# Interface replacements in a minibinder against a bacterial gamma-butyrobetaine hydroxylase-like domain

The target is a bacterial protein containing a gamma-butyrobetaine hydroxylase-like N-terminal domain. The site comprises two of its strands and their flanking residues.

Target sequence: MASPIPVEINHRKEKGVVRVTWEDGHVGEYGCGYLRGYCPCALCQGHGAKIKFIEVPDAKLAEISAVGNYAIQFTWQDGHNTGIYTFDYLKSLCPCPECNRSKDR

Starting 66-residue minibinder: MIKYIIVKVVREDGSKMRYELRVRDDDNGDDFKIVFAYSEEDFKKKLEELMKENGLSEEDIKKIAA

Initially, binder strand 3 pairs with the target backbone at Val7, Ile9 and His11, while strands 1 and 2 meet the target segment from Glu63 to Asn69. All structures and binding effects described here are computed, not measured. Each variant is built on and compared with the template, the best design so far.

## 1. Lys16 to Phe, Arg18 to Val, Phe32 to Leu

Together these replacements leave predicted affinity about the same. Val18 still packs against target Asn69 but loses arginine's hydrogen bonds. Leu32 gives up backbone pairing with target His11 and the surrounding packing, and position 16 stays off the interface. New contacts from binder Glu20 to target Ala66 and from binder Phe36 to target Ile72 may compensate. The starting design remains the template.

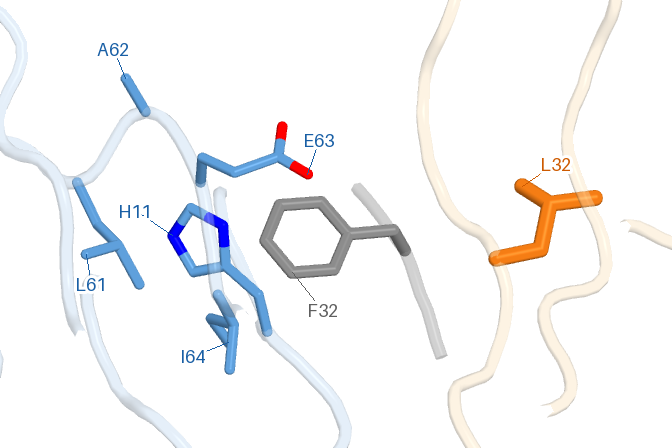
Binder Phe32 to Leu (old side chain gray, new orange), with target His11, Glu63 and Ile64 among the residues in blue. Each close-up shows one of several predicted models, with close polar atoms joined by dashes; a bond that most other predictions lack is treated as absent in the text.

## 2. Glu12 to His

Predicted affinity is essentially unchanged, and the replacement is not kept. Histidine retains packing against target Asn69 without glutamate's hydrogen bond, suggesting that this bond contributes little.

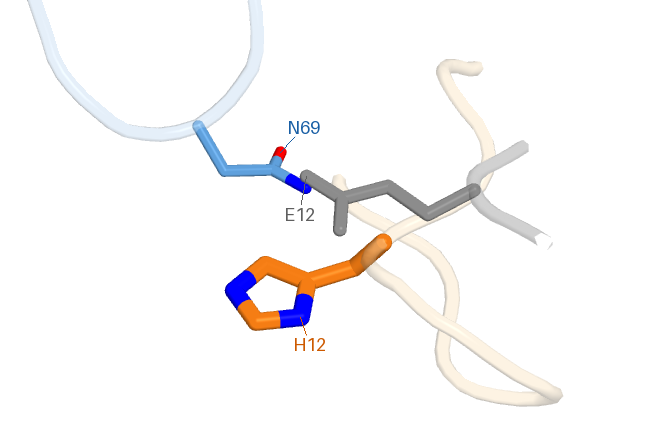
Binder Glu12 to His beside target Asn69, with the old binder superposed on the new pose.

## 3. Ile34 to Met

This variant has similar predicted affinity, so the template stands. Met34 preserves backbone pairing with target Ile9 but no longer rests against target Ile64. A new salt bridge between binder Lys33 and target Glu8 may offset that loss.

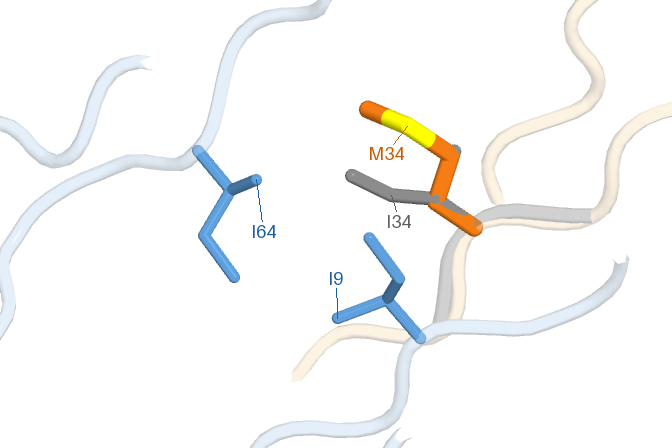
Binder Ile34 to Met, with target Ile9 and Ile64.

## 4. Gly29 to His

Predicted affinity holds level, and glycine stays. Neither residue makes a lasting target contact from this loop. Elsewhere, binder Phe32 gains packing against target Leu61 and Ala62, without evident benefit.

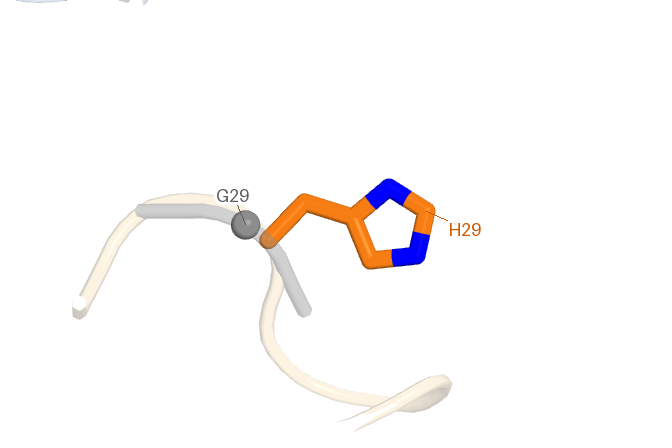
Binder Gly29 to His, with no target residue close enough to draw.

## 5. Glu20 to Tyr, Lys33 to Leu, Tyr38 to Ser

Predicted affinity is far lower, and the variant is discarded. In the template, Tyr38 lies against target Ile5 and hydrogen-bonds to the backbone of target Pro6, Lys33 packs against target Glu8, and Glu20 only grazes target Ala66. The variant cannot be placed reliably, so its contacts are unknown. Removing the ring at position 38 could loosen one end of the paired strand, but the three effects cannot be separated.

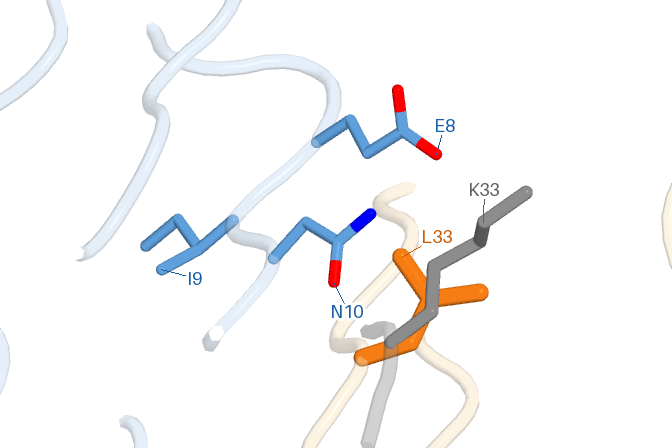
Binder Lys33 to Leu, with target Glu8, Ile9 and Asn10.

## 6. Lys33 to Arg, Phe36 to Ile

The pair makes no appreciable difference to predicted affinity and is not kept. Arg33 adds a salt bridge to target Glu8. The smaller Ile36 keeps its backbone bond and packing with target Val7 but loses target Pro6, Ile9 and Ala66. Gain and loss may cancel.

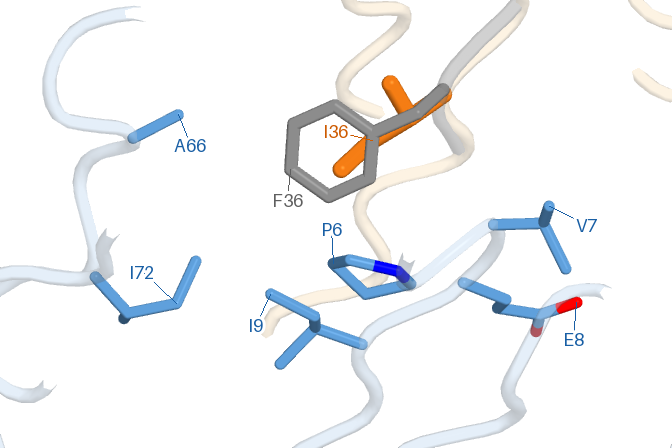
Binder Phe36 to Ile, with target Pro6, Val7, Ile9 and Ala66.

## 7. Glu12 to His, Phe36 to Tyr

Predicted affinity is comparable to that of the template, which is retained. His12 packs against target Gly68 and Asn69 without a hydrogen bond. Tyr36 reproduces phenylalanine's contacts except with target Pro6, so this nonpolar patch appears to tolerate a hydroxyl.

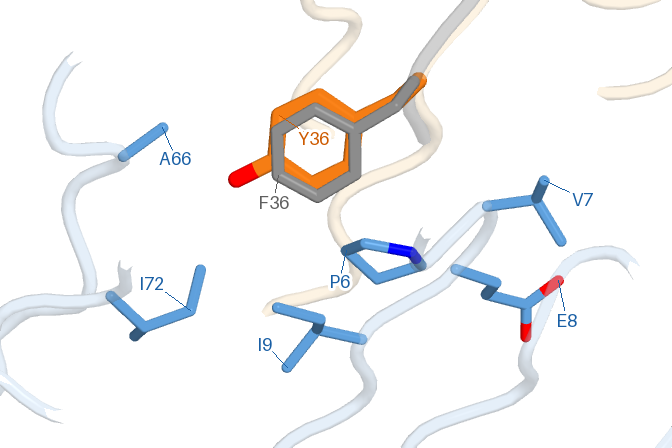
Binder Phe36 to Tyr, with target Pro6, Val7, Ile9 and Ala66.

## 8. Arg22 to Tyr, Phe32 to Ile

Predicted affinity is higher, and this variant becomes the template. On strand 2, position 22 trades a salt bridge to target Glu63 and a hydrogen bond to target Ile64 for a hydrogen bond to the backbone of target Ala66. Ile32, whose branched side chain suits a strand, keeps the backbone pairing and the packing against target His11, Glu63 and Ile64. Contacts from the preceding binder loop also rearrange. Either replacement could account for the gain.

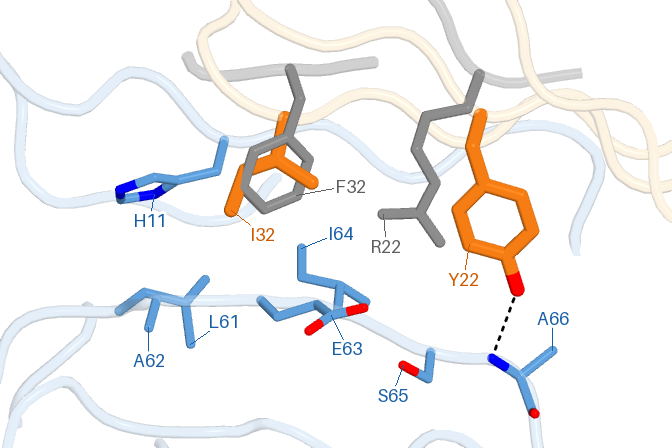
Binder Arg22 to Tyr and Phe32 to Ile, with target His11, Glu63, Ile64 and Ala66.

## 9. Glu20 to Leu, Phe36 to Leu, Tyr38 to Trp

These replacements lower predicted affinity and are dropped. Leu20 loses glutamate's marginal contacts, Leu36 no longer reaches target Ala66, and the bulkier Trp38 adds packing against target Pro6, Asn69 and Phe87. The binder shifts, and its Arg18 releases target Gly68 and Asn69. The added packing may come at the expense of overall fit.

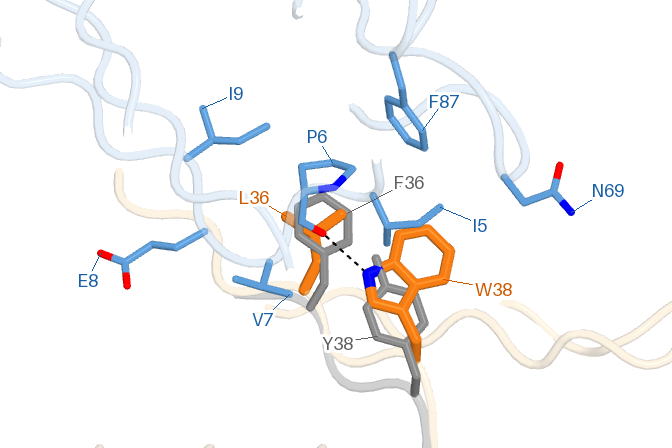
Binder Phe36 to Leu and Tyr38 to Trp, with target Ile5 through Ile9, Asn69 and Phe87.

## 10. Asp30 to Met, Asp31 to Tyr

Predicted affinity is lower, so both aspartates stay. Met30 packs against target His11 and Lys13 but forfeits a salt bridge to target Arg12. Tyr31 meets target Glu63 instead of hydrogen-bonding to the target backbone at His11 and Lys13, and binder Ile32 loses some packing. Small acidic residues plausibly suit this basic patch better than two bulky neutral ones.

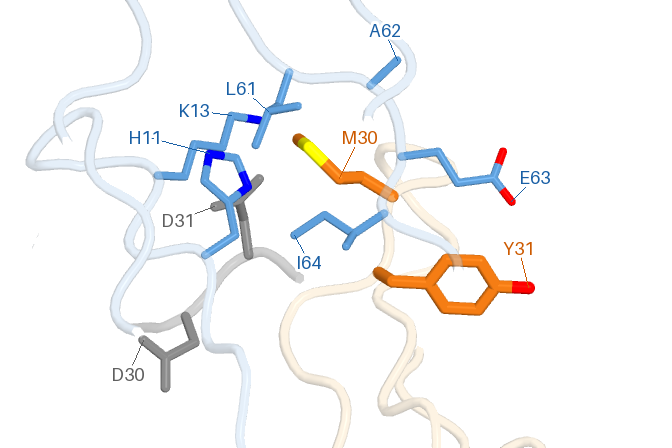
Binder Asp30 to Met and Asp31 to Tyr near target His11, Lys13 and Glu63, with the old binder superposed on the new pose.

## 11. Lys33 to Tyr, Val35 to Tyr

Predicted affinity scarcely moves, and neither tyrosine is carried forward. Tyr33 adds a hydrogen bond to target Glu8, while position 35 transfers its packing from target Glu8 to Val7. This face of strand 3 seems to accommodate larger rings without rewarding them.

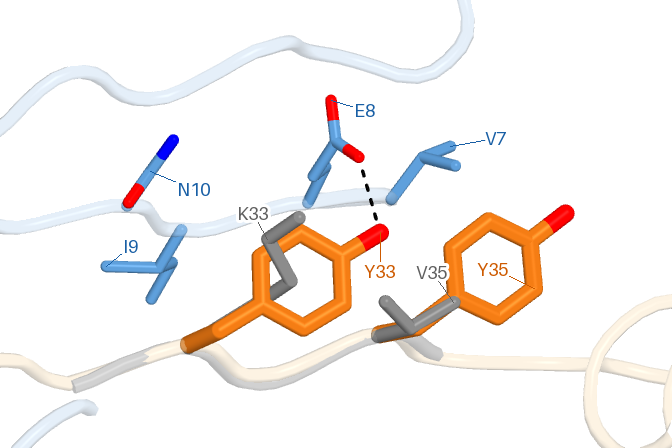
Binder Lys33 to Tyr and Val35 to Tyr, with target Val7 through Asn10.

## 12. Glu12 to Met

This single replacement gives higher predicted affinity and enters the template. Position 12, on strand 1, now packs against target Tyr70 rather than Asn69, while binder Asp13 and Arg18 gain hydrogen bonds to target Asn69. A flexible nonpolar side chain probably suits the aromatic neighbor, which histidine did not engage in variants 2 and 7.

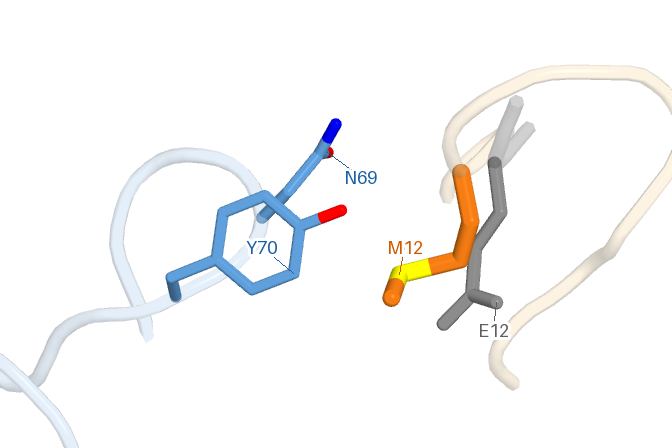
Binder Glu12 to Met, with target Asn69 and Tyr70.

## 13. Arg18 to Met, Gly29 to Pro, Lys33 to Gln

Predicted affinity is higher, and all three replacements are adopted. Met18 loses arginine's hydrogen bonds to the target backbone but stays against target Asn69. Binder Val10 now packs against target Gly68 and Asn69, and the backbone of binder Arg11 bonds to the latter. Gln33 turns a glancing contact with target Glu8 into a hydrogen bond. Pro29 hardly meets the target but may stiffen its loop. No individual contribution is isolated.

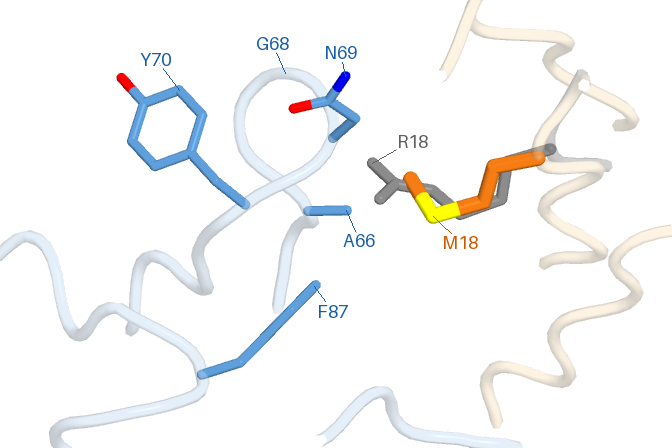
Binder Arg18 to Met, with target Ala66, Gly68, Asn69, Tyr70 and Phe87.

## 14. Arg11 to Pro, Asp30 to Gly

No clear change in predicted affinity follows, and the template stands. Pro11 preserves the backbone hydrogen bond to target Asn69. Gly30 loses the salt bridge and packing with target Lys13, suggesting that loss of this charge alone does not explain variant 10.

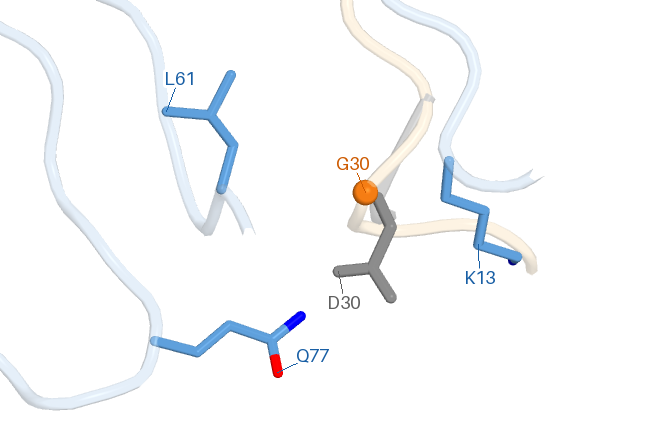
Binder Asp30 to Gly, with target Lys13, Leu61 and Gln77.

## 15. Met1 to Ser, Lys16 to Arg

With this pair, predicted affinity is higher, making it the new template. Position 1 has no persistent target contact before or after. Arg16 only brushes target Ile5 and Glu23, where lysine made no stable contact. The contacts do not explain the gain.

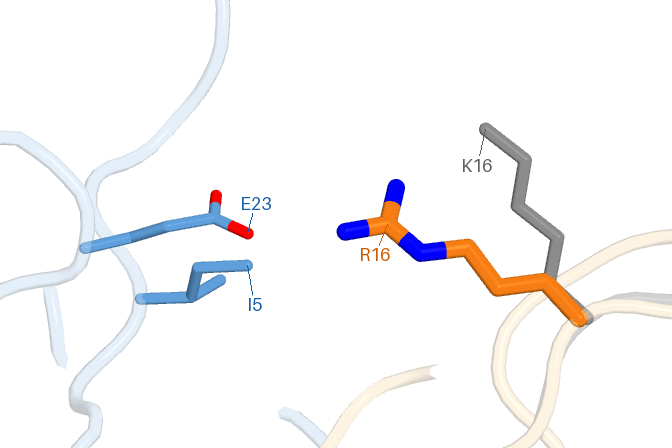
Binder Lys16 to Arg, with target Ile5 and Glu23.

## 16. Glu59 to Arg

Predicted affinity stays about the same, and glutamate is retained. Neither side chain engages the target from this loop, consistent with indifference to the charge reversal.

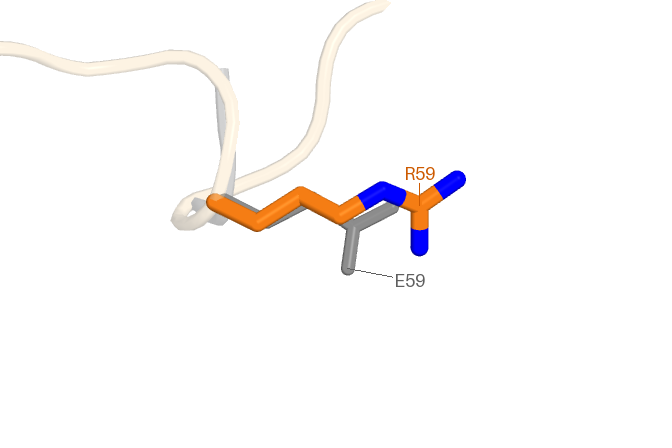
Binder Glu59 to Arg, with no target residue close enough to draw.

## 17. Arg11 to Val, Glu20 to Ala, Phe36 to Leu

The variant has lower predicted affinity and is set aside. Val11 lacks the backbone hydrogen bond to target Asn69, and position 20 remains peripheral. Leu36 keeps target Pro6 and Val7 but loses target Ile9 and Ala66. Either loss may matter, although Ile36 shed more packing in variant 6 without a net penalty.

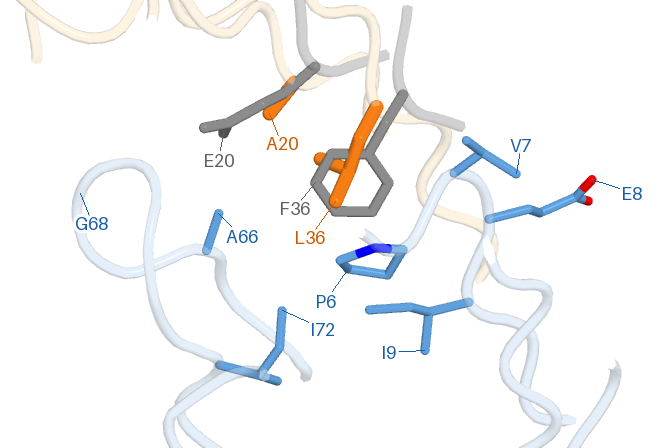
Binder Phe36 to Leu and Glu20 to Ala, with target Pro6 through Ile9, Ala66 and Gly68.

## The resulting design and what the predictions favor

Variant 15 is the best overall, with far higher predicted affinity than the starting design. It combines the replacements from variants 8, 12, 13 and 15.

Final sequence: SIKYIIVKVVRMDGSRMMYELYVRDDDNPDDIQIVFAYSEEDFKKKLEELMKENGLSEEDIKKIAA

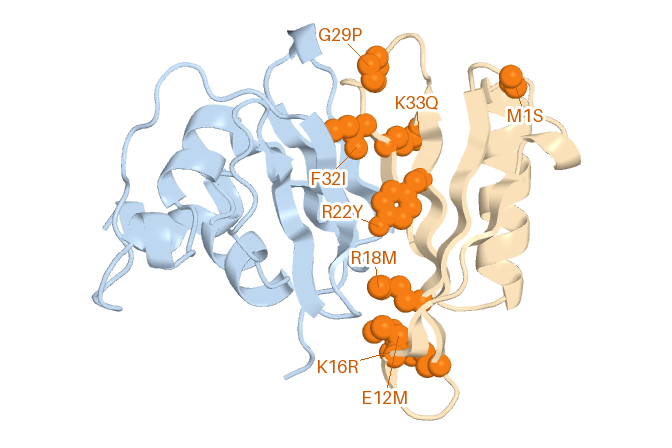
The final complex, with the target pale blue, the binder pale orange and side chains that differ from the start as orange spheres.

The predictions favor a binder strand whose positions 32, 34 and 36 pair with the backbone of target His11, Ile9 and Val7. Nonpolar side chains suit these positions: isoleucines at 32 and 34 cover target Ile64, and Phe36 spans the patch around target Ile9 and Ala66. Alongside them, polar Gln33 bonds to target Glu8 and aromatic Tyr38 covers target Ile5.

Near target Gly68 through Tyr70, nonpolar packing is favored, most clearly through binder Met12, the only gain isolated by a single replacement. Support for binder Met18, and for Tyr22 as a hydrogen-bond donor to target Ala66, comes only from combinations. Small residues, acidic in the final design, suit binder positions 30 and 31 beside target Arg12 and Lys13.

The predictions argue against making both of those loop residues bulky. They also disfavor the combinations containing Leu36 or replacing Tyr38, though each of these replaces binder Glu20 as well, so the responsible position remains uncertain.